The target is the NADH:ubiquinone oxidoreductase 27 kD subunit from Anaerolineaceae.

Target sequence: MVNDYKTLIESLPGATSLAQRRDGWWMTAPDLDVLEMARKMKEWKARFSTMTGAMISENETAVIYHFCLDCQAYNLKVYTKGNSLPSISNILPAADWIEREIQDLYRVQFKDHPHPERLIRSLQTEPGLFREPGGAAGKSRR

Starting minibinder: SVIDEMLEKMRKVLKSNSEKILENFLKKYSKKAAKIKDEFDRKIAFHALHQFDYQFKFQNGLIQ

This is the structural model for those sequences.
């Protein structure tokens, strides 16, 4: 029996419909439950390929999770709230350094990250290298 | 380091909105990144170049 991962992914909390592109399946799901998504990807033994960031506004970043299941690429785009997202690194350790890089580039706060220190160790450079210095997202505390 | 050098310049290239400047930047630093001996630093460098390429194209409406 072959698993229908398209249907399973579309059934995740906060998911939307997957659209097929040349480079695999794509979902834009601003409110996707990323922790439950990561738990299910781990359960399904998906290959975690990487993560990609993109600045949408001063305080909002799109974060795309790239997975492979049954030789199909699944690309799941979510949006930050207050330039923050839960870290998936406690579930999928392969995300650890990638989340730290996105933090360094975009000032995204990954909540409960197991190793939140800077990945890129330029002492003179603030986090958010792609953003203007001193952005509000780097100063938020919750 | 190669990582520090390219990151220092990336913000200016993003503000230029020039595909030609982007292409030249990516060519130059892909060659430099390929010569990084430490495997983890090389991985970081290439991933940062990937993020940079994606960000430029996204903000200019070239990709979704």

Every structure and outcome here is a computer prediction, with binding judged from a model's score for the interface and never measured.

## Step 1: K15→R/F40→E

The binder replacements K15→R/F40→E are predicted to impair binding relative to the starting design, which remains the parent for the next step. In the parent, K15 on helix 1 forms a salt bridge with target E132, and F40 on helix 3 lies against target W97 and L119. The model cannot place the variant reliably. Since arginine keeps the positive charge, a carboxylate beside two hydrophobic residues is the likelier culprit.

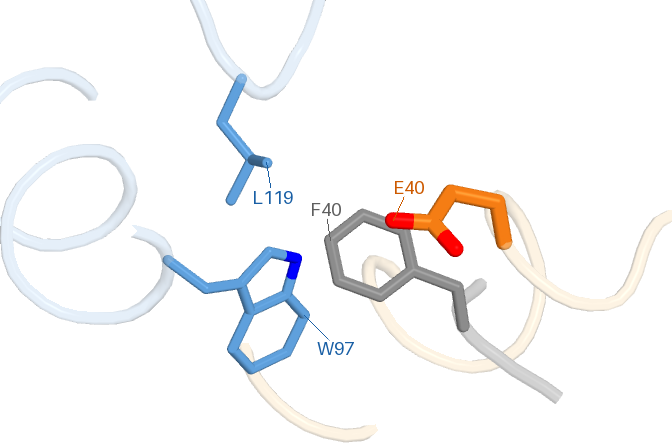
F40→E beside target W97 and L119, with the old side chain gray, the new one orange and target residues blue. Throughout, dashed lines are the polar contacts of just the one model drawn; the text goes by what most predictions agree on, which may be fewer bonds.

## Step 2: F40→V/F58→L

With F40→V/F58→L, the modelled interface deteriorates. Two rings near opposite ends of helix 3 disappear, one from target W97 and L119, the other from target A54. Smaller side chains may cover these surfaces poorly, but no dependable structure emerges, and the two effects cannot be separated.

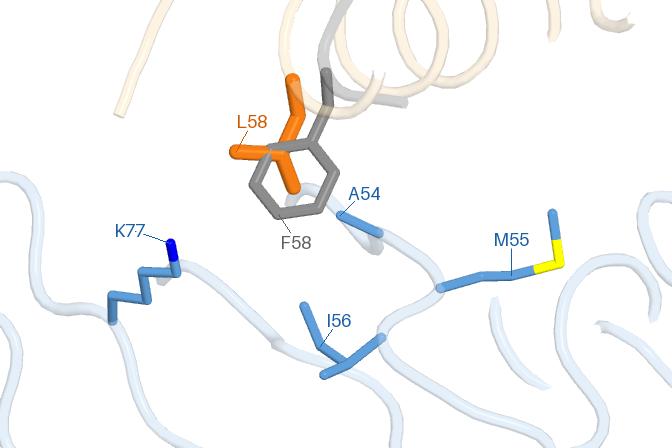
F58→L with target A54, M55, I56 and K77.

## Step 3: I3→M/Q51→V

I3→M/Q51→V is far inferior by the score. Binder I3 only grazes target I120, whereas Q51 rests against target T52 and L105 and hydrogen-bonds to the backbone of G53. Valine cannot make that bond, which points to position 51, though the variant's placement is uncertain and M3 may contribute.

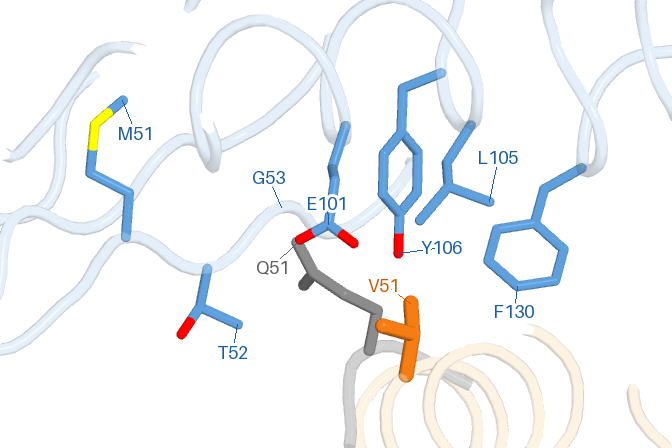
Q51→V among target M51, T52, G53, E101, L105, Y106 and F130.

## Step 4: Q55→E

Q55→E leaves predicted binding about the same and is not kept. Glutamate preserves the hydrogen bonds to target Y106 and the M55 backbone. It still touches target F130, while its other packing shifts from A54 and M55 to Y106. Binder Q51 also gains contacts with target G53 and Y106, without evident net benefit.

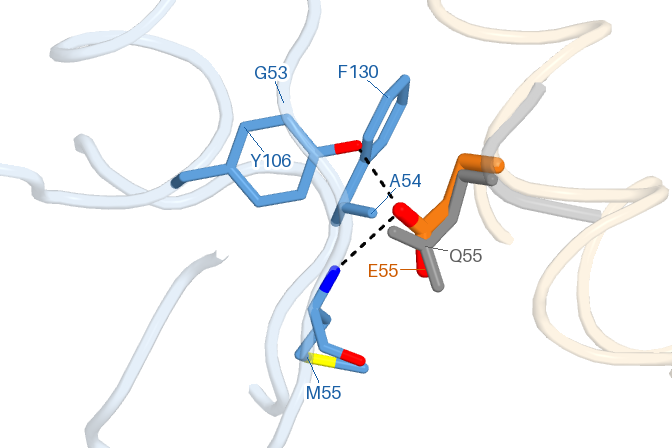
Q55→E with target G53, A54, M55, Y106 and F130.

## Step 5: A48→L

A48→L is expected to enhance affinity, and this design becomes the parent. The alanine, midway along helix 3, offers only a backbone hydrogen bond to target E101. Leucine reaches target L105 and I120 and lies along E101, probably filling space that a methyl group leaves empty. Nearby, binder I44 gains contact with target W97, and binder Q51 gains a hydrogen bond to target Y106.

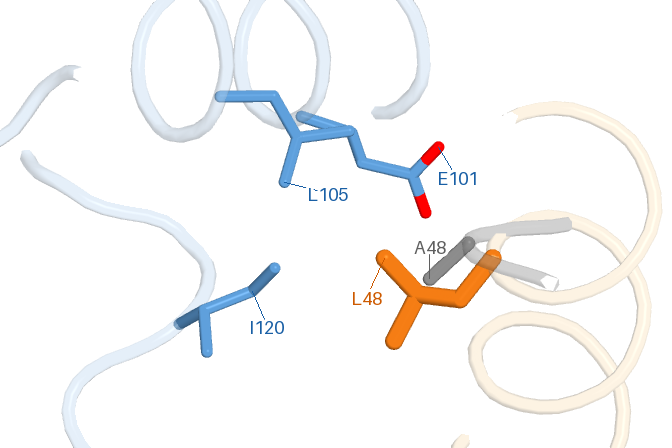
A48→L with target E101, L105 and I120.

## Step 6: Q55→E

When Q55→E is made alongside L48, the modelled interface improves, and the replacement is carried forward. Glutamine and glutamate have the same partners here, bonding to target Y106 and the M55 backbone and leaning on Y106 and F130. Elsewhere, binder F58 gains target I56, while binder L14 and K15 lose target F130 and E132, respectively. These contacts do not clearly explain the gain, but the contrast with step 4 suggests that a replacement's value depends on its neighbours.

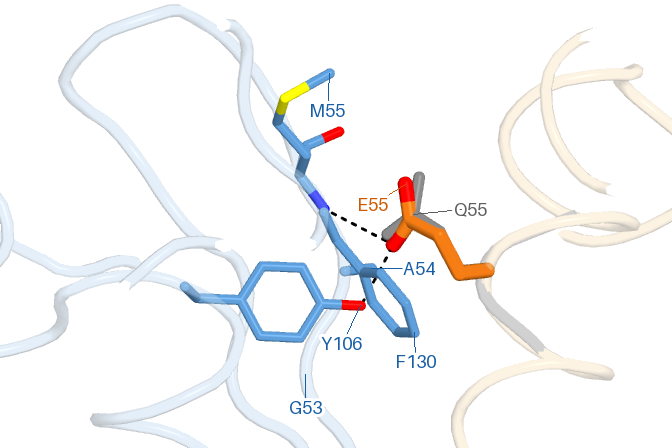
Q55→E beside target G53, A54, M55, Y106 and F130.

## Step 7: I3→N/Y54→S

I3→N/Y54→S is predicted to impair binding severely. Binder I3 has no consistent partner on the target, but Y54 spreads across target strand residues T52, A54 and I64. Serine is presumably too small to cover that patch, although asparagine could also unsettle helix 1. The model finds no convincing arrangement for the complex.

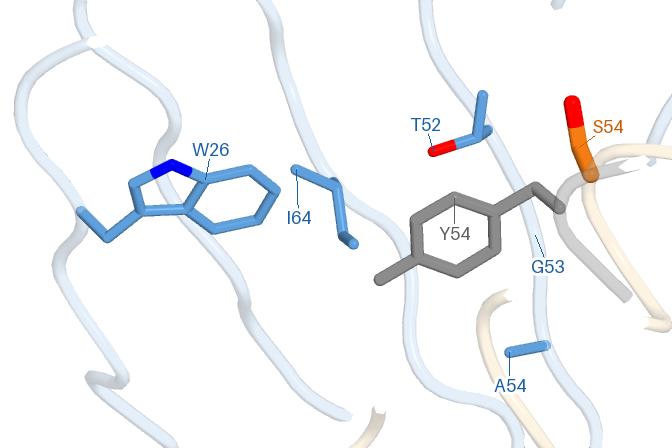
Y54→S with target W26, T52, G53, A54 and I64.

## Step 8: H47→V

H47→V alone is expected to reduce affinity greatly. The binder's histidine hydrogen-bonds to target T50, E101 and the M51 backbone while nestling against W97 and E101. Valine has neither the ring nor its nitrogens, and losing this polar network plausibly explains why the variant has no well-defined binding mode.

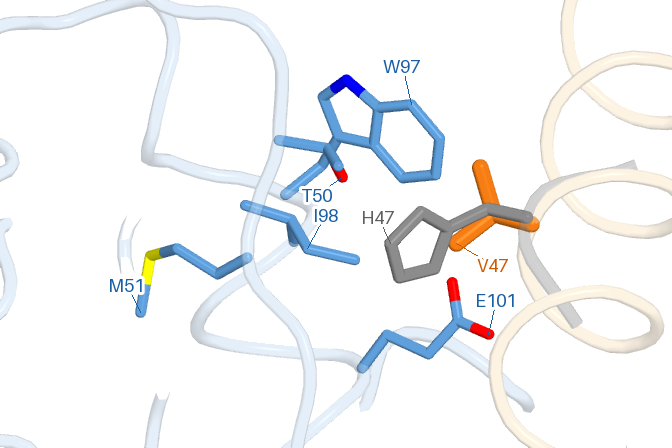
H47→V among target T50, M51, W97, I98 and E101.

## Step 9: D4→T

By the score, D4→T is level with the parent, which stays. The aspartate on helix 1 hydrogen-bonds to target S122, whereas threonine makes no lasting contact, and some helix 3 packing against target L119 and I120 also lapses. The bond to this loop appears dispensable.

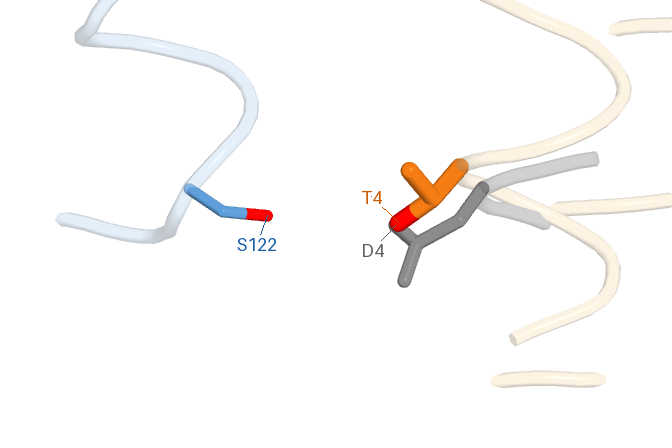
D4→T beside target S122.

## Step 10: E55→P

The modelled interface deteriorates sharply with E55→P. Proline cannot reproduce glutamate's hydrogen bonds to target M55 and Y106. Lacking a backbone NH, it probably also distorts helix 3, the main binding helix, and the binder can no longer be positioned with confidence.

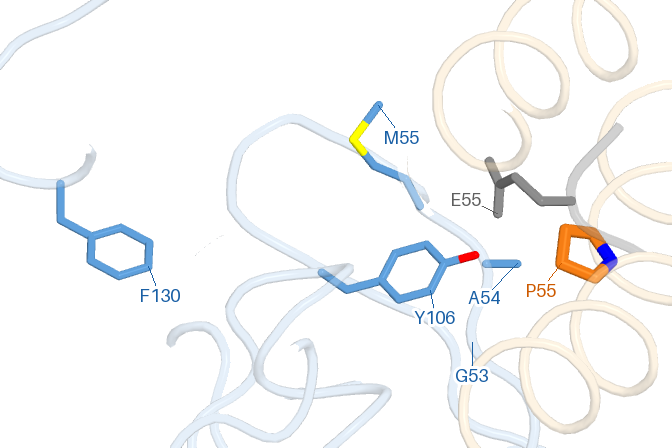
E55→P with target G53, A54, M55, Y106 and F130.

## Step 11: F58→I

F58→I is inferior to the parent by the score. The phenyl ring covers target A54 and I56, while isoleucine holds no stable contact. Hydrophobicity alone seems insufficient here, as the side chain must also reach across the target strand.

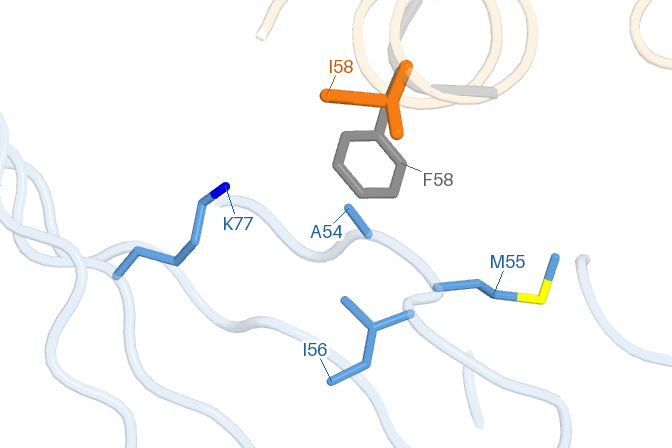
F58→I with target A54, M55, I56 and K77.

## Step 12: F40→I

A large loss of affinity is expected from F40→I. Phenylalanine meets target W97 and L119, and isoleucine engages neither consistently. A shorter side chain that branches at the β-carbon probably cannot span the gap, which may also apply to the valine in step 2.

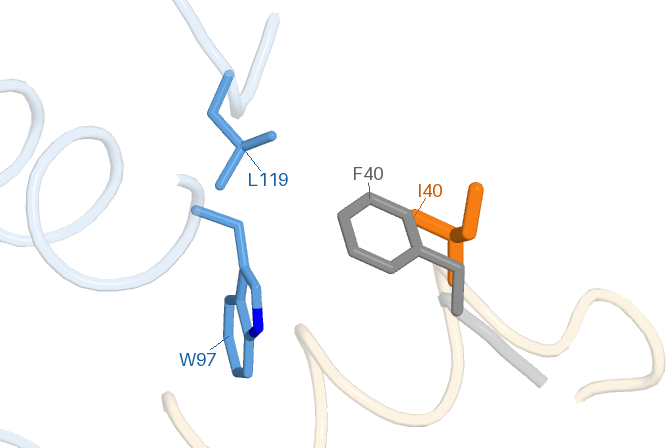
F40→I beside target W97 and L119.

## Step 13: F58→L

On its own, F58→L is predicted to impair binding heavily. Leucine keeps contact with target A54 but loses I56, again suggesting that the broad ring matters. The contacts do not explain why it fares worse than isoleucine, which keeps neither.

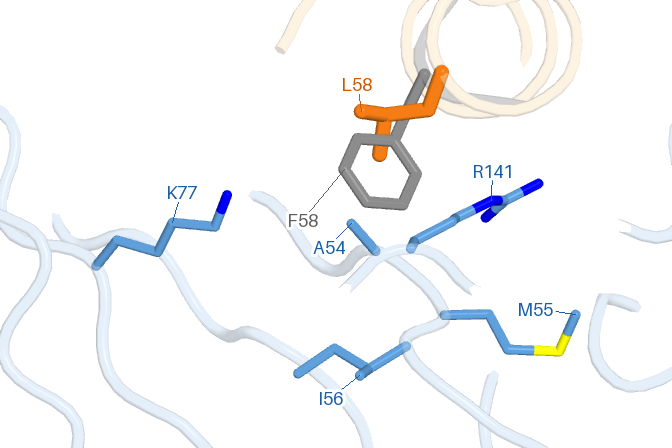
F58→L with target A54, M55, I56, K77 and R141.

## Step 14: E55→D

E55→D proves far inferior by the score. Aspartate still bonds to target Y106 and touches F130, but loses the M55 backbone bond and the packing against Y106. A new hydrogen bond from binder Q64 to target R21 does not compensate. With the charge unchanged, the likely cause is a side chain one methylene too short.

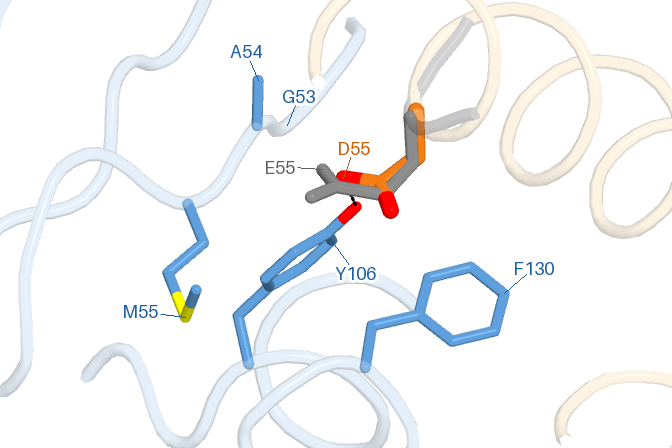
E55→D with target G53, A54, M55, Y106 and F130.

## Step 15: F40→M/F52→L

Together, F40→M/F52→L are predicted to improve binding, and both pass into the new parent. Methionine keeps target W97 while giving up L119, and its long, unbranched chain may reach where isoleucine cannot. Binder L52 takes over phenylalanine's contact with target F130, which binder L14 now touches again, while binder Q51 loses some packing. Leucine may let that target ring settle better between the helices, but neither replacement is tested alone, so the gain belongs to the pair.

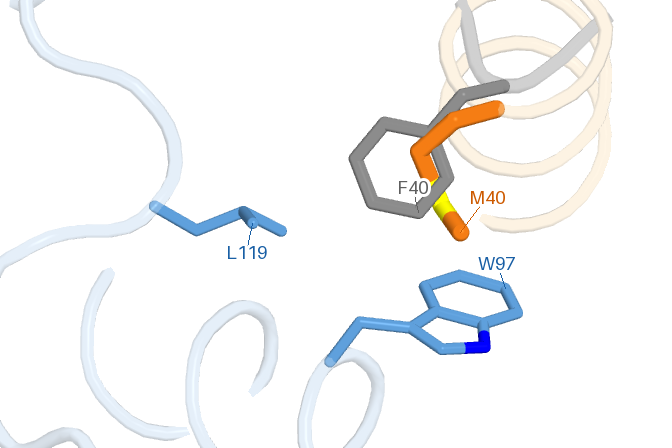
F40→M beside target W97 and L119.

## Step 16: E55→Y

With E55→Y, the modelled interface deteriorates badly. Glutamate fits against target Y106 and F130 while bonding to Y106 and the M55 backbone. Tyrosine is probably too bulky to adopt that geometry, though there is no trustworthy model of the variant complex to confirm it.

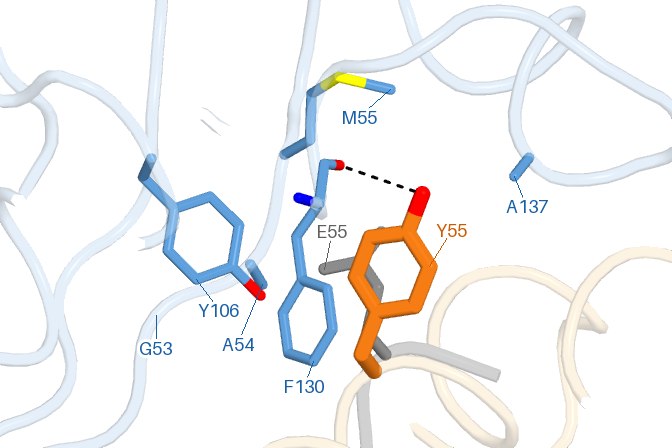
E55→Y with target G53, A54, M55, Y106, F130 and A137.

## Step 17: Q51→N

Q51→N makes essentially no difference to expected affinity, so the parent is retained. Like glutamine, asparagine touches target T52 and L105 and hydrogen-bonds to Y106 and the G53 backbone. Binder L7 loses target L123 at no apparent cost. At position 51, the amide seems to matter more than the length.

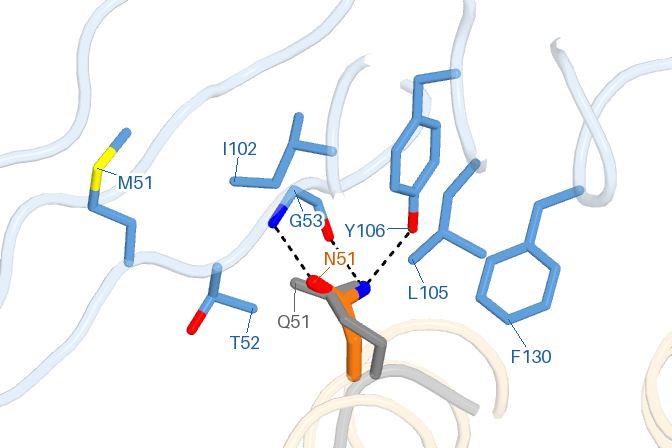
Q51→N among target M51, T52, G53, I102, L105, Y106 and F130.

## The final design

The best design comes from step 15 and carries F40→M/A48→L/F52→L/Q55→E. It is far superior to the start by the score, and its interface is predicted with confidence.

Final sequence: SVIDEMLEKMRKVLKSNSEKILENFLKKYSKKAAKIKDEMDRKIAFHLLHQLDYEFKFQNGLIQ

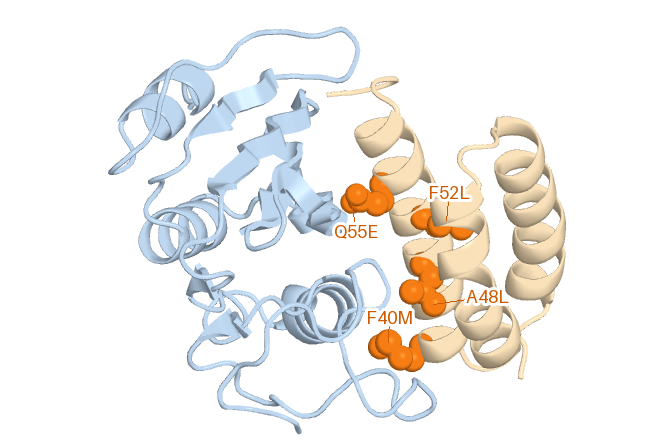
The whole final complex, with the target pale blue, the binder pale orange and side chains that differ from the start as orange spheres.

## What this target wants

The predictions favor a binder whose helix 3 surrounds well-placed hydrogen bonds with hydrophobic packing. The polar positions are H47, facing target T50, M51 and E101; an amide, glutamine or asparagine, at 51, facing target G53 and Y106; and position 55, which must reach the target's M55 backbone. There, glutamate is preferred to glutamine once L48 is present.

For packing, they favor leucine at 48 against target L105 and I120, phenylalanine at 58 across target A54 and I56, and probably a large ring at 54. Position 40 needs enough reach for target W97, with methionine doing best when paired with leucine at 52 against target F130. Helix 1 adds contacts along the target's loop residues, though its D4 can give way to threonine.

The model argues against isoleucine at 40 or 58, leucine at 58, valine at 47, and aspartate, proline or tyrosine at 55. Glutamate or valine at 40, valine at 51 and serine at 54 also look unfavorable, although that evidence comes only from paired replacements.